# Minibinder substitutions against a bacterial polyamine ABC transporter ATP-binding protein

Target sequence: MSGGQQQRVALARAIINQPKLLLLDEPMAALDKKLRRDMQIELQTLQRQLGITFVLVTHDQEEALSMSDRICILRGGKIVQVGSPRDLYDRPMNRYVADFVGKSNFFAGTVDAGGSSLTAAGHRIGGHTTQTLTAGQAASASLRPEQISLTRQPGAGISLPVQVQTRIFLGEHTEYLVKHPDLGAFLVLVPRQAEASEGGFEPGDSAHANWQDGAALILADD

Starting binder: GLFVAIMPASKKPVPWDQVTPVFRIDLDVDSASLEEDDDGNEFLVLDLTVRGEEVTIDVPLLN

Computed backbone of the complex, before any changes:
């Protein structure tokens, strides 16, 4: 019996008793990547049909973010943050969550006067925060790779000259590792549609990495 | 870190005797919290262990 079949059997047995809550312990741990997506869809469909509360305990963020209505992040048995998948992704309360959920670039620096921008290696990065920050405080600007665009000429907002170091075609997106002389290397995720109209970049190319001023989430180090 | 991912179906707290654990039943967690009610609902709570017993639970979170 395959891992997927064994789990479907275990699930069917658990449902027969009509519990109020189904507690799933690492439900995808034994499954390969393709089967995980199938199981995720089946669990969501089943939960909606049965009207039973499901609780998944897992170390896999994809399972947690894709399936659930609410997520609680724990660290050493203590709640770090509770919210919807979108809340945790868009509004992490601290650096631990920002780094733990999804991919992010971090630019270390010092909080500017006013508390809503950061200077990293001499470059001002405008942002926002879920914390209370004071001027001079050590912090990082967190920026998701999909928030950044690459262009051949300077773009709007924050625009920095970079050199493309690597390019990984992923289908719907292309992932670029770029390097700025002061800020170092960071990731950019470019949608296929954006590349189709302009063409892509190759390693060694010069480019500009651009993002909306204020887009960065500024968080104190943990 | 650990994710507790929830798909709630009601507002009522759930005691351990109405919970069915599935898959790798070795669990743990041991603590959490949040809470509320008096009609502000919420919950989470947890505690757990499972094979070594202890337990609790409560969960919902329709808010």
């Amino acid at each position: 019996m395959s891992g997927g079949q064994q789990q479907r059997v275990a699930l069917a047995r658990a449902i027969i008793n009509q519990p109020k809550l189904l507690l799933l312990d690492e439900p995808m741990a034994a499954l390969d990547k393709k089967l995980r997506r199938d199981m995720q869809i089946e669990l969501q469909t089943l939960q909606r049909q049965l009207g039973i509360t499901f609780v998944l305990v897992t170390h896999d963020q994809e399972e947690a973010l894709s399936m659930s209505d609410r997520i609680c992040i724990l660290r050493g048995g203590k709640i770090v943050q509770v919210g919807s998948p979108r809340d945790l992704y868009d509004r992490p309360m601290n650096r631990y969550v920002a780094d733990f959920v999804g991919k992010s670039n971090f630019f270390a620096g010092t909080v500017d006067a006013g508390g809503s921008s950061l200077t990293a290696a001499g470059h001002r990065i405008g942002g926002h925060t879920t914390q209370t920050l004071t001027a001079g405080q050590a912090a990082s600007a967190s920026l998701r790779p999909e928030q950044i665009s690459l262009t051949r000429q300077p773009g709007a907002g924050i625009s920095l000259p970079v050199q493309v170091q690597t390019r990984i075609f992923l289908g719907e997106h292309t992932e670029y590792l770029v390097k700025h002389p002061d800020l170092g290397a960071f990731l950019v995720l470019v949608p296929r549609q954006a590349e189709a109209s302009e063409g892509g970049f190759e390693p060694g190319d010069s480019a500009h990495a651009n993002w909306q001023d204020g887009a960065a989430l500024i968080l104190a180090d943990d | 870190g650990l994710f507790v991912a929830i798909m709630p179906a009601s507002k009522k707290p759930v005691p351990w005797d109405q919970v069915t654990p599935v898959f790798r039943i070795d669990l743990d967690v041991d603590s959490a919290s949040l809470e509320e009610d008096d009609d502000g609902n919420e919950f989470l709570v947890l505690d757990l262990t499972v094979r070594g017993e202890e337990v609790t639970i409560d969960v919902p979170l329709l808010n």

All structures and binding changes here are computed predictions, not laboratory measurements.

## The first strand and the chain ends

How does the starting binder respond to p.Val4Arg + p.Ala5Thr in its first strand?

Result: Computed binding falls sharply. Val4 and Ala5 originally form backbone hydrogen bonds with target Cys72 and Leu56 and pack against target Leu74 and Ala64. The mutant has no reliable pose. Added charge or bulk may be responsible, but neither substitution is isolated.

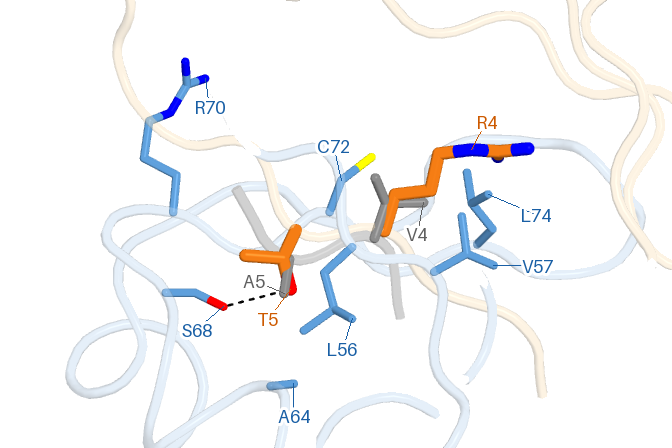
p.Val4Arg + p.Ala5Thr near target Leu56, Ala64, Cys72 and Leu74, with old side chains gray, new ones orange and target residues blue. Throughout, dashed lines are the polar contacts of just the one model drawn; some don't hold up in repeat predictions, and the text doesn't count them.

What does p.Val4Pro do alone?

Result: The calculation strongly disfavors it, again without a dependable pose. Proline has no backbone NH and fits poorly in strands, so it probably disrupts pairing with target Cys72.

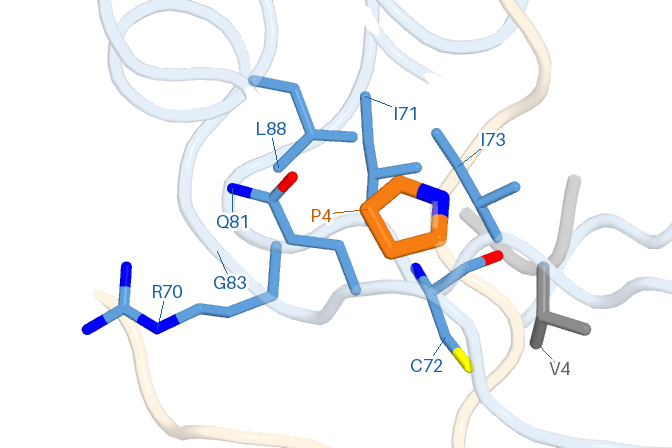
p.Val4Pro, overlaid on the earlier pose, near target Ile71, Cys72 and Ile73.

What about p.Leu62Ile, near the C-terminus?

Result: Computed binding is essentially unchanged. Leu62 only grazes target Arg70, and isoleucine makes no lasting contact, suggesting a peripheral position. The starting binder remains the current lead.

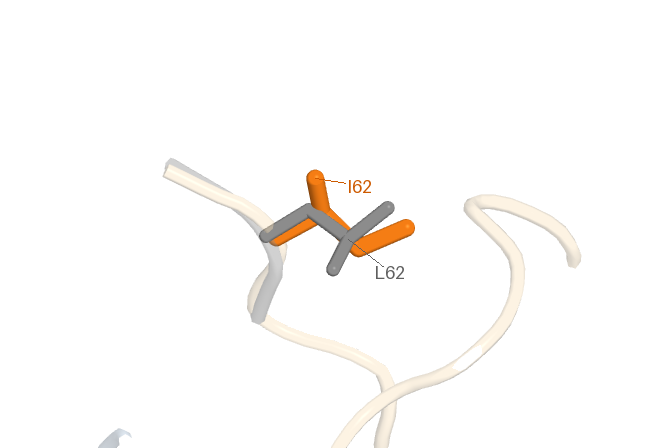
p.Leu62Ile, with no target residue close enough to draw.

How does p.Leu2His + p.Asn63Gly, at opposite ends, fare?

Result: The calculation has no preference, and the current lead stays. His2 keeps the backbone bond to target Leu74 but gives up leucine's packing on target Val57, Thr58, His59 and Leu74. Gly63 loses a hydrogen bond to target Arg70. These terminal contacts appear dispensable.

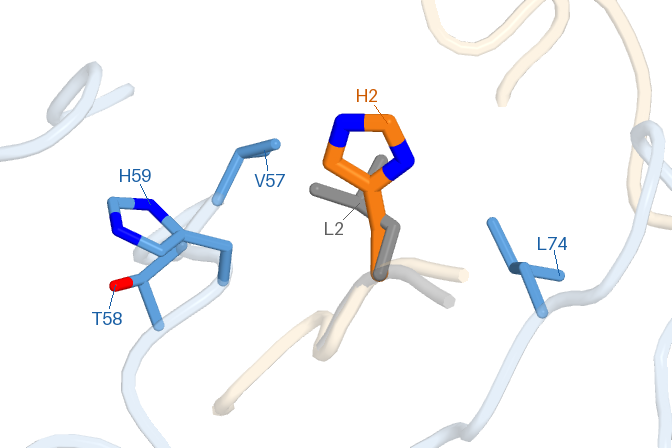
p.Leu2His beside target Val57, Thr58, His59 and Leu74.

## The loops and the second strand

What follows from p.Pro8Glu + p.Gln18Asn + p.Ala32Arg, all in loops?

Result: The trio is predicted to destabilize the complex severely. In the current lead, Pro8 hydrogen-bonds through its backbone to target Gln47, Gln18 to target Lys20 and Leu21, and Ala32 to target Gly77. With no trustworthy mutant pose, the cause is unresolved.

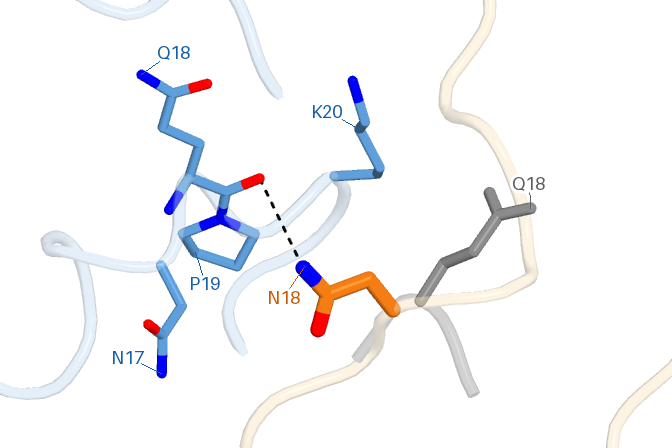
p.Gln18Asn near target Asn17, Gln18, Pro19 and Lys20.

Does p.Asp26Pro, also in a loop, change anything?

Result: Computed binding holds level, and the substitution is not kept. Both residues merely brush target Asp25. Proline seems tolerable here, away from the paired strands.

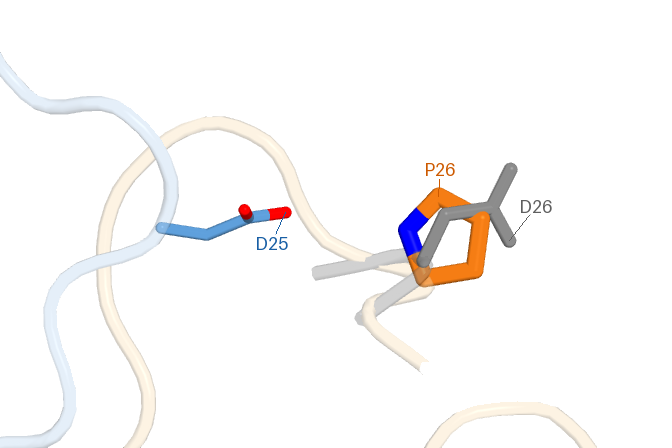
p.Asp26Pro beside target Asp25.

How does p.Ile6Gln + p.Pro8Lys + p.Thr20Trp compare?

Result: This mutant is inferior by the score. Gln6 keeps its backbone bonds but loses isoleucine's packing on target Arg70, and binder Ala9 loses its bond to target Thr53. Those losses may outweigh Lys8's new bond to target Asp69 and, in the second strand, Trp20's added contact with target Asn17.

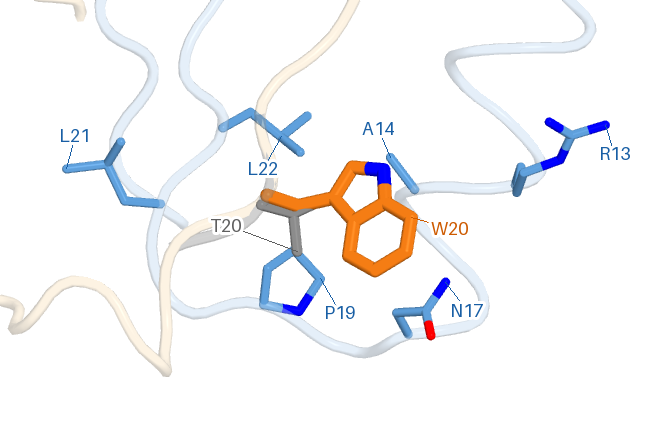
p.Thr20Trp among target Ala14, Asn17, Pro19 and Leu22.

What is the effect of p.Arg24Asn, just past the second strand?

Result: Computed binding goes up, and this mutant becomes the current lead. Arg24 lies against target Asp25 and Glu26, whereas asparagine hardly reaches Asp25, on which binder Ile25 now packs. The contacts do not clearly explain the gain, but these target acids evidently need no positive partner here.

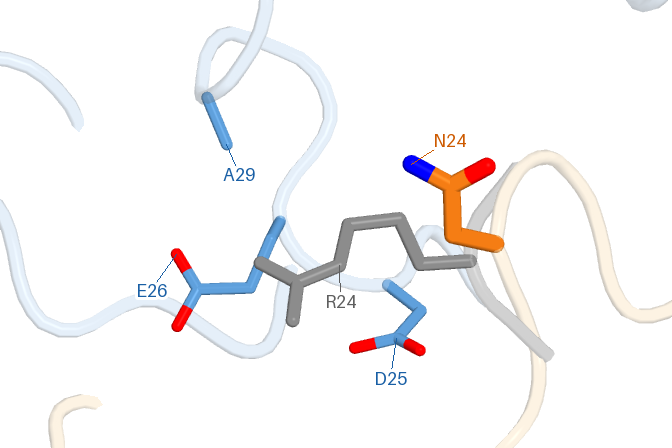
p.Arg24Asn near target Asp25, Glu26 and Ala29.

What happens when p.Leu61Trp is added in the C-terminal loop?

Result: The calculation disfavors it. Leu61 rests on target Arg70, but tryptophan finds no steady partner, and binder Ala32 and Leu34 lose their packing on target Ile79 and Val82. The large ring may unsettle this side of the binder.

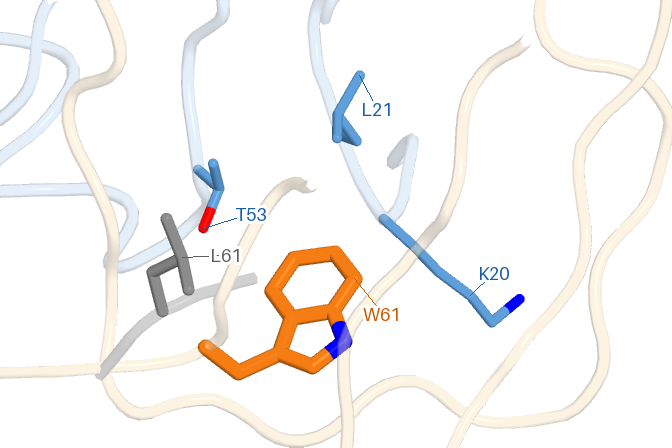
p.Leu61Trp, with the old binder overlaid on the new pose, near target Lys20, Leu21 and Thr53.

## Side chains on and around both strands

How does p.Val4Tyr + p.Thr20Ile, one substitution per strand, perform?

Result: The pair is predicted to stabilize the complex and joins the current lead. Tyr4 extends valine's packing on target Leu74 to Val57 and Cys72. Ile20 retains threonine's contacts with target Ala14, Pro19 and Leu22 and adds Asn17. Both keep their backbone bonds, although binder Leu2 loses its hold on target Thr58 and Leu74. Fuller coverage of mostly nonpolar surfaces is a plausible reason, with neither substitution tested alone.

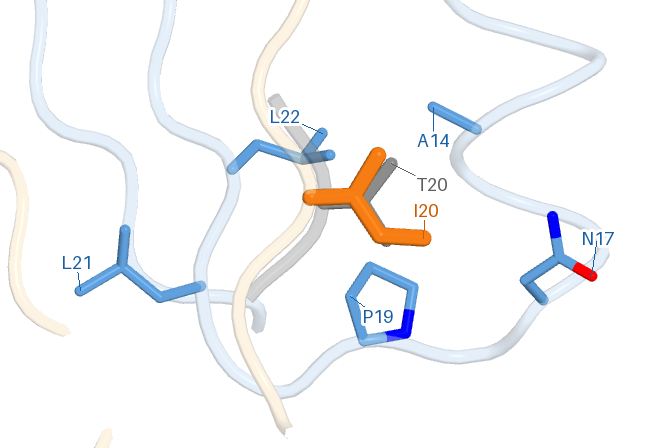
p.Thr20Ile among target Ala14, Asn17, Pro19 and Leu22.

What does p.Tyr4Trp + p.Ser10Asn + p.Ser31Asp do?

Result: The calculation rates it about equal, so the current lead stands. Trp4 additionally reaches target Val55, loop residue Asp31 forms a salt bridge with target Lys78, and Asn10 remains marginal. Extra contacts need not raise predicted binding.

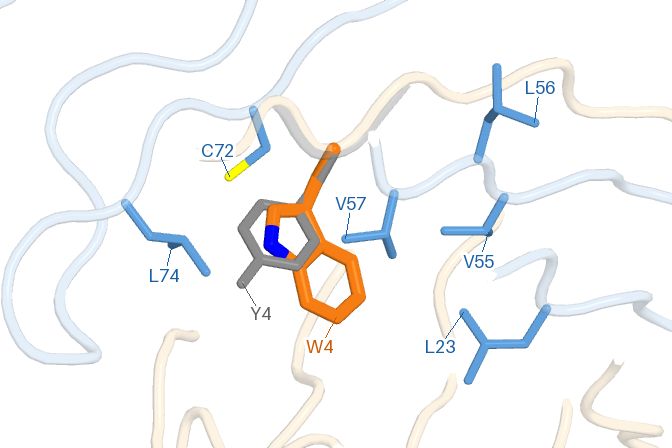
p.Tyr4Trp near target Val55, Val57, Cys72 and Leu74.

And p.Ile6Leu + p.Phe23Val?

Result: Computed binding goes down. Leu6 keeps isoleucine's contacts and adds target Val55, while neighboring binder Met7 loses target Met67. In the loop, Val23 gives up phenylalanine's packing on target Gln7, Ala10, Leu11, Leu24 and Pro27. Either substitution could be responsible.

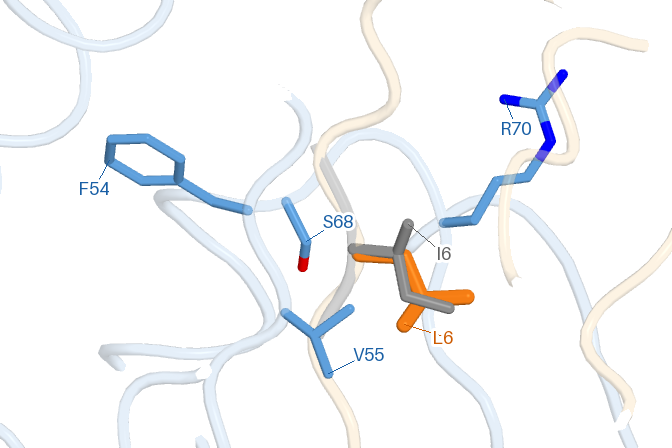
p.Ile6Leu near target Phe54, Val55, Ser68 and Arg70.

Where does p.Phe23Gly + p.Phe43Tyr + p.Arg51Asn rank?

Result: It is superior by the score and becomes the current lead. Gly23 also abandons the phenylalanine's packing, while loop positions 43 and 51 have no steady target contact before or after. Binder Val29 gains target Leu74, but the contacts leave the improvement largely unexplained. Phe23 is evidently dispensable in this combination, which casts some suspicion on Leu6 in the preceding mutant.

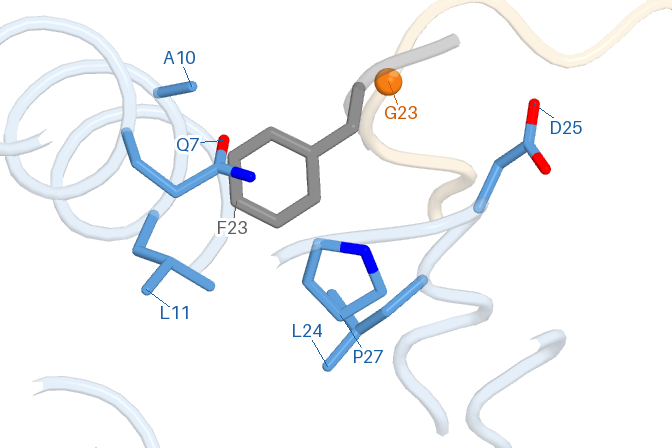
p.Phe23Gly near target Gln7, Ala10, Leu11, Leu24 and Pro27.

## The strands and their adjoining loops

What comes of p.Pro8Tyr + p.Ala9Thr + p.Ile25Gln?

Result: Computed binding drops steeply, and no credible pose emerges. In the current lead, Pro8 sits against target Asp69, Ala9 against target Gly51 and Ile52, and Ile25 against target Asp25. Larger residues may crowd the loop after the first strand, though Gln25 could also contribute.

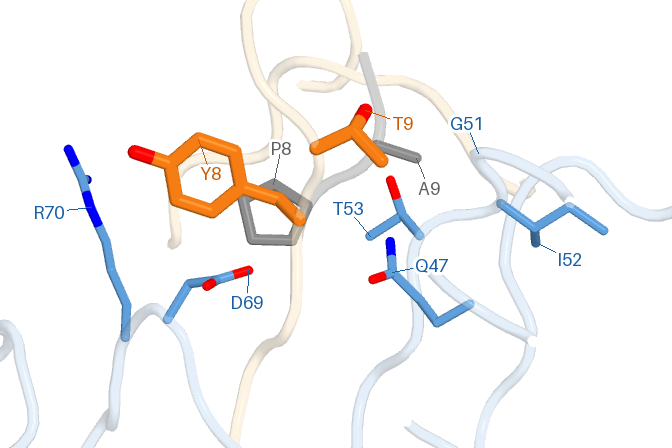
p.Pro8Tyr + p.Ala9Thr near target Gln47, Gly51, Ile52, Thr53 and Asp69.

How does p.Ala5Leu + p.Ala9Glu + p.Leu61Glu fare?

Result: It is heavily disfavored by the calculation and cannot be placed with confidence. Leucine may be too large where Ala5 meets target Ala64. The glutamates also put charge where Ala9 packs on target Ile52 and Leu61 on target Arg70, so the blame cannot be assigned.

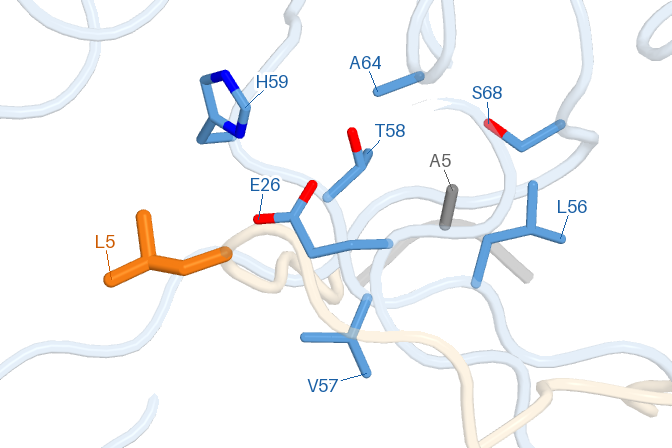
p.Ala5Leu, overlaid on the earlier pose, near target Leu56, Val57 and Ala64.

What does p.Ile6Gln + p.Leu46Val do?

Result: A large destabilization is predicted. Gln6 pairs with target Phe54 instead of Asp69 and Arg70, and binder Phe3 switches from target Thr58 to Cys72, suggesting that the first strand has slipped. Val46 loses a faint contact with target Leu74. Gln6 kept the original pairing in the earlier mutant, so glutamine does not always force this shift.

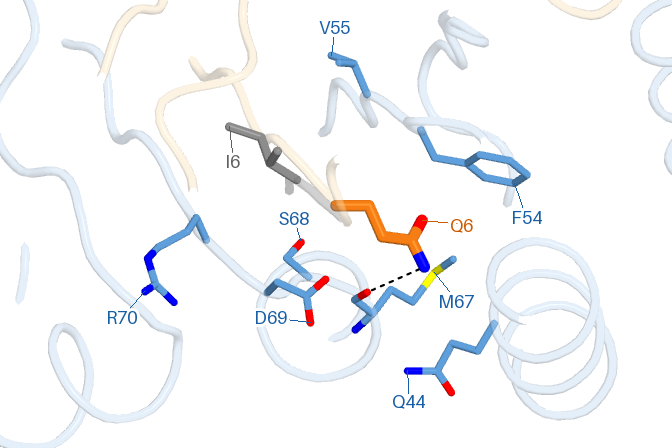
p.Ile6Gln near target Phe54, Met67, Ser68, Asp69 and Arg70.

What is the effect of p.Val22Asp in the second strand?

Result: The mutant is far inferior by the score. Val22 forms backbone bonds with target Leu23 and Asp25 and packs on target Leu24. Aspartate holds none of these contacts, and the pose shifts. It is a poor strand former, and its charge probably suits neither the target's leucine nor its nearby acid.

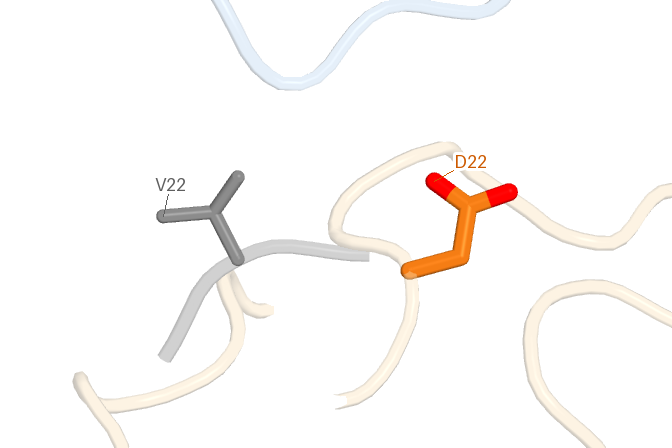
p.Val22Asp, with the old binder overlaid on the new pose and no target residue close enough to draw.

## What this target wants from a binder

The best design carries p.Val4Tyr + p.Thr20Ile + p.Phe23Gly + p.Arg24Asn + p.Phe43Tyr + p.Arg51Asn. Its modelled interface is confident, and it is far superior to the start by the score.

Final binder: GLFYAIMPASKKPVPWDQVIPVGNIDLDVDSASLEEDDDGNEYLVLDLTVNGEEVTIDVPLLN

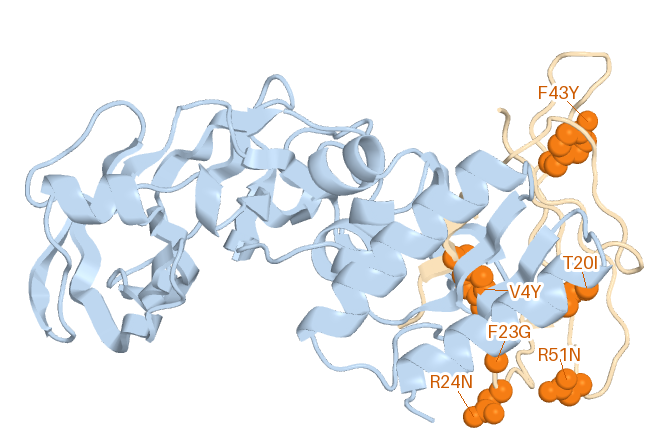
The final complex, with the target pale blue, the binder pale orange and side chains that differ from the start as orange spheres.

The predictions favor two binder strands paired with the target's backbone. In the first, binder residues 3 to 7, they favor an aromatic at position 4 over target Val57, Cys72 and Leu74. Ala5, Ile6, Pro8 and Ala9 are best retained, although they were only changed in combinations. Phe3 and Met7 pack broadly but were never varied.

In the second strand, which pairs with target Leu21 to Asp25, the predictions favor nonpolar, branched Ile20 and Val22. Just beyond it, Asn24 is preferred to arginine, and position 23 needs no large side chain. Binder positions 2, 26, 62 and 63 appear tolerant.

The calculations argue against proline at binder position 4, aspartate at 22 and tryptophan at 61 and, less certainly, against bulk or charge replacing the alanines at 5 and 9.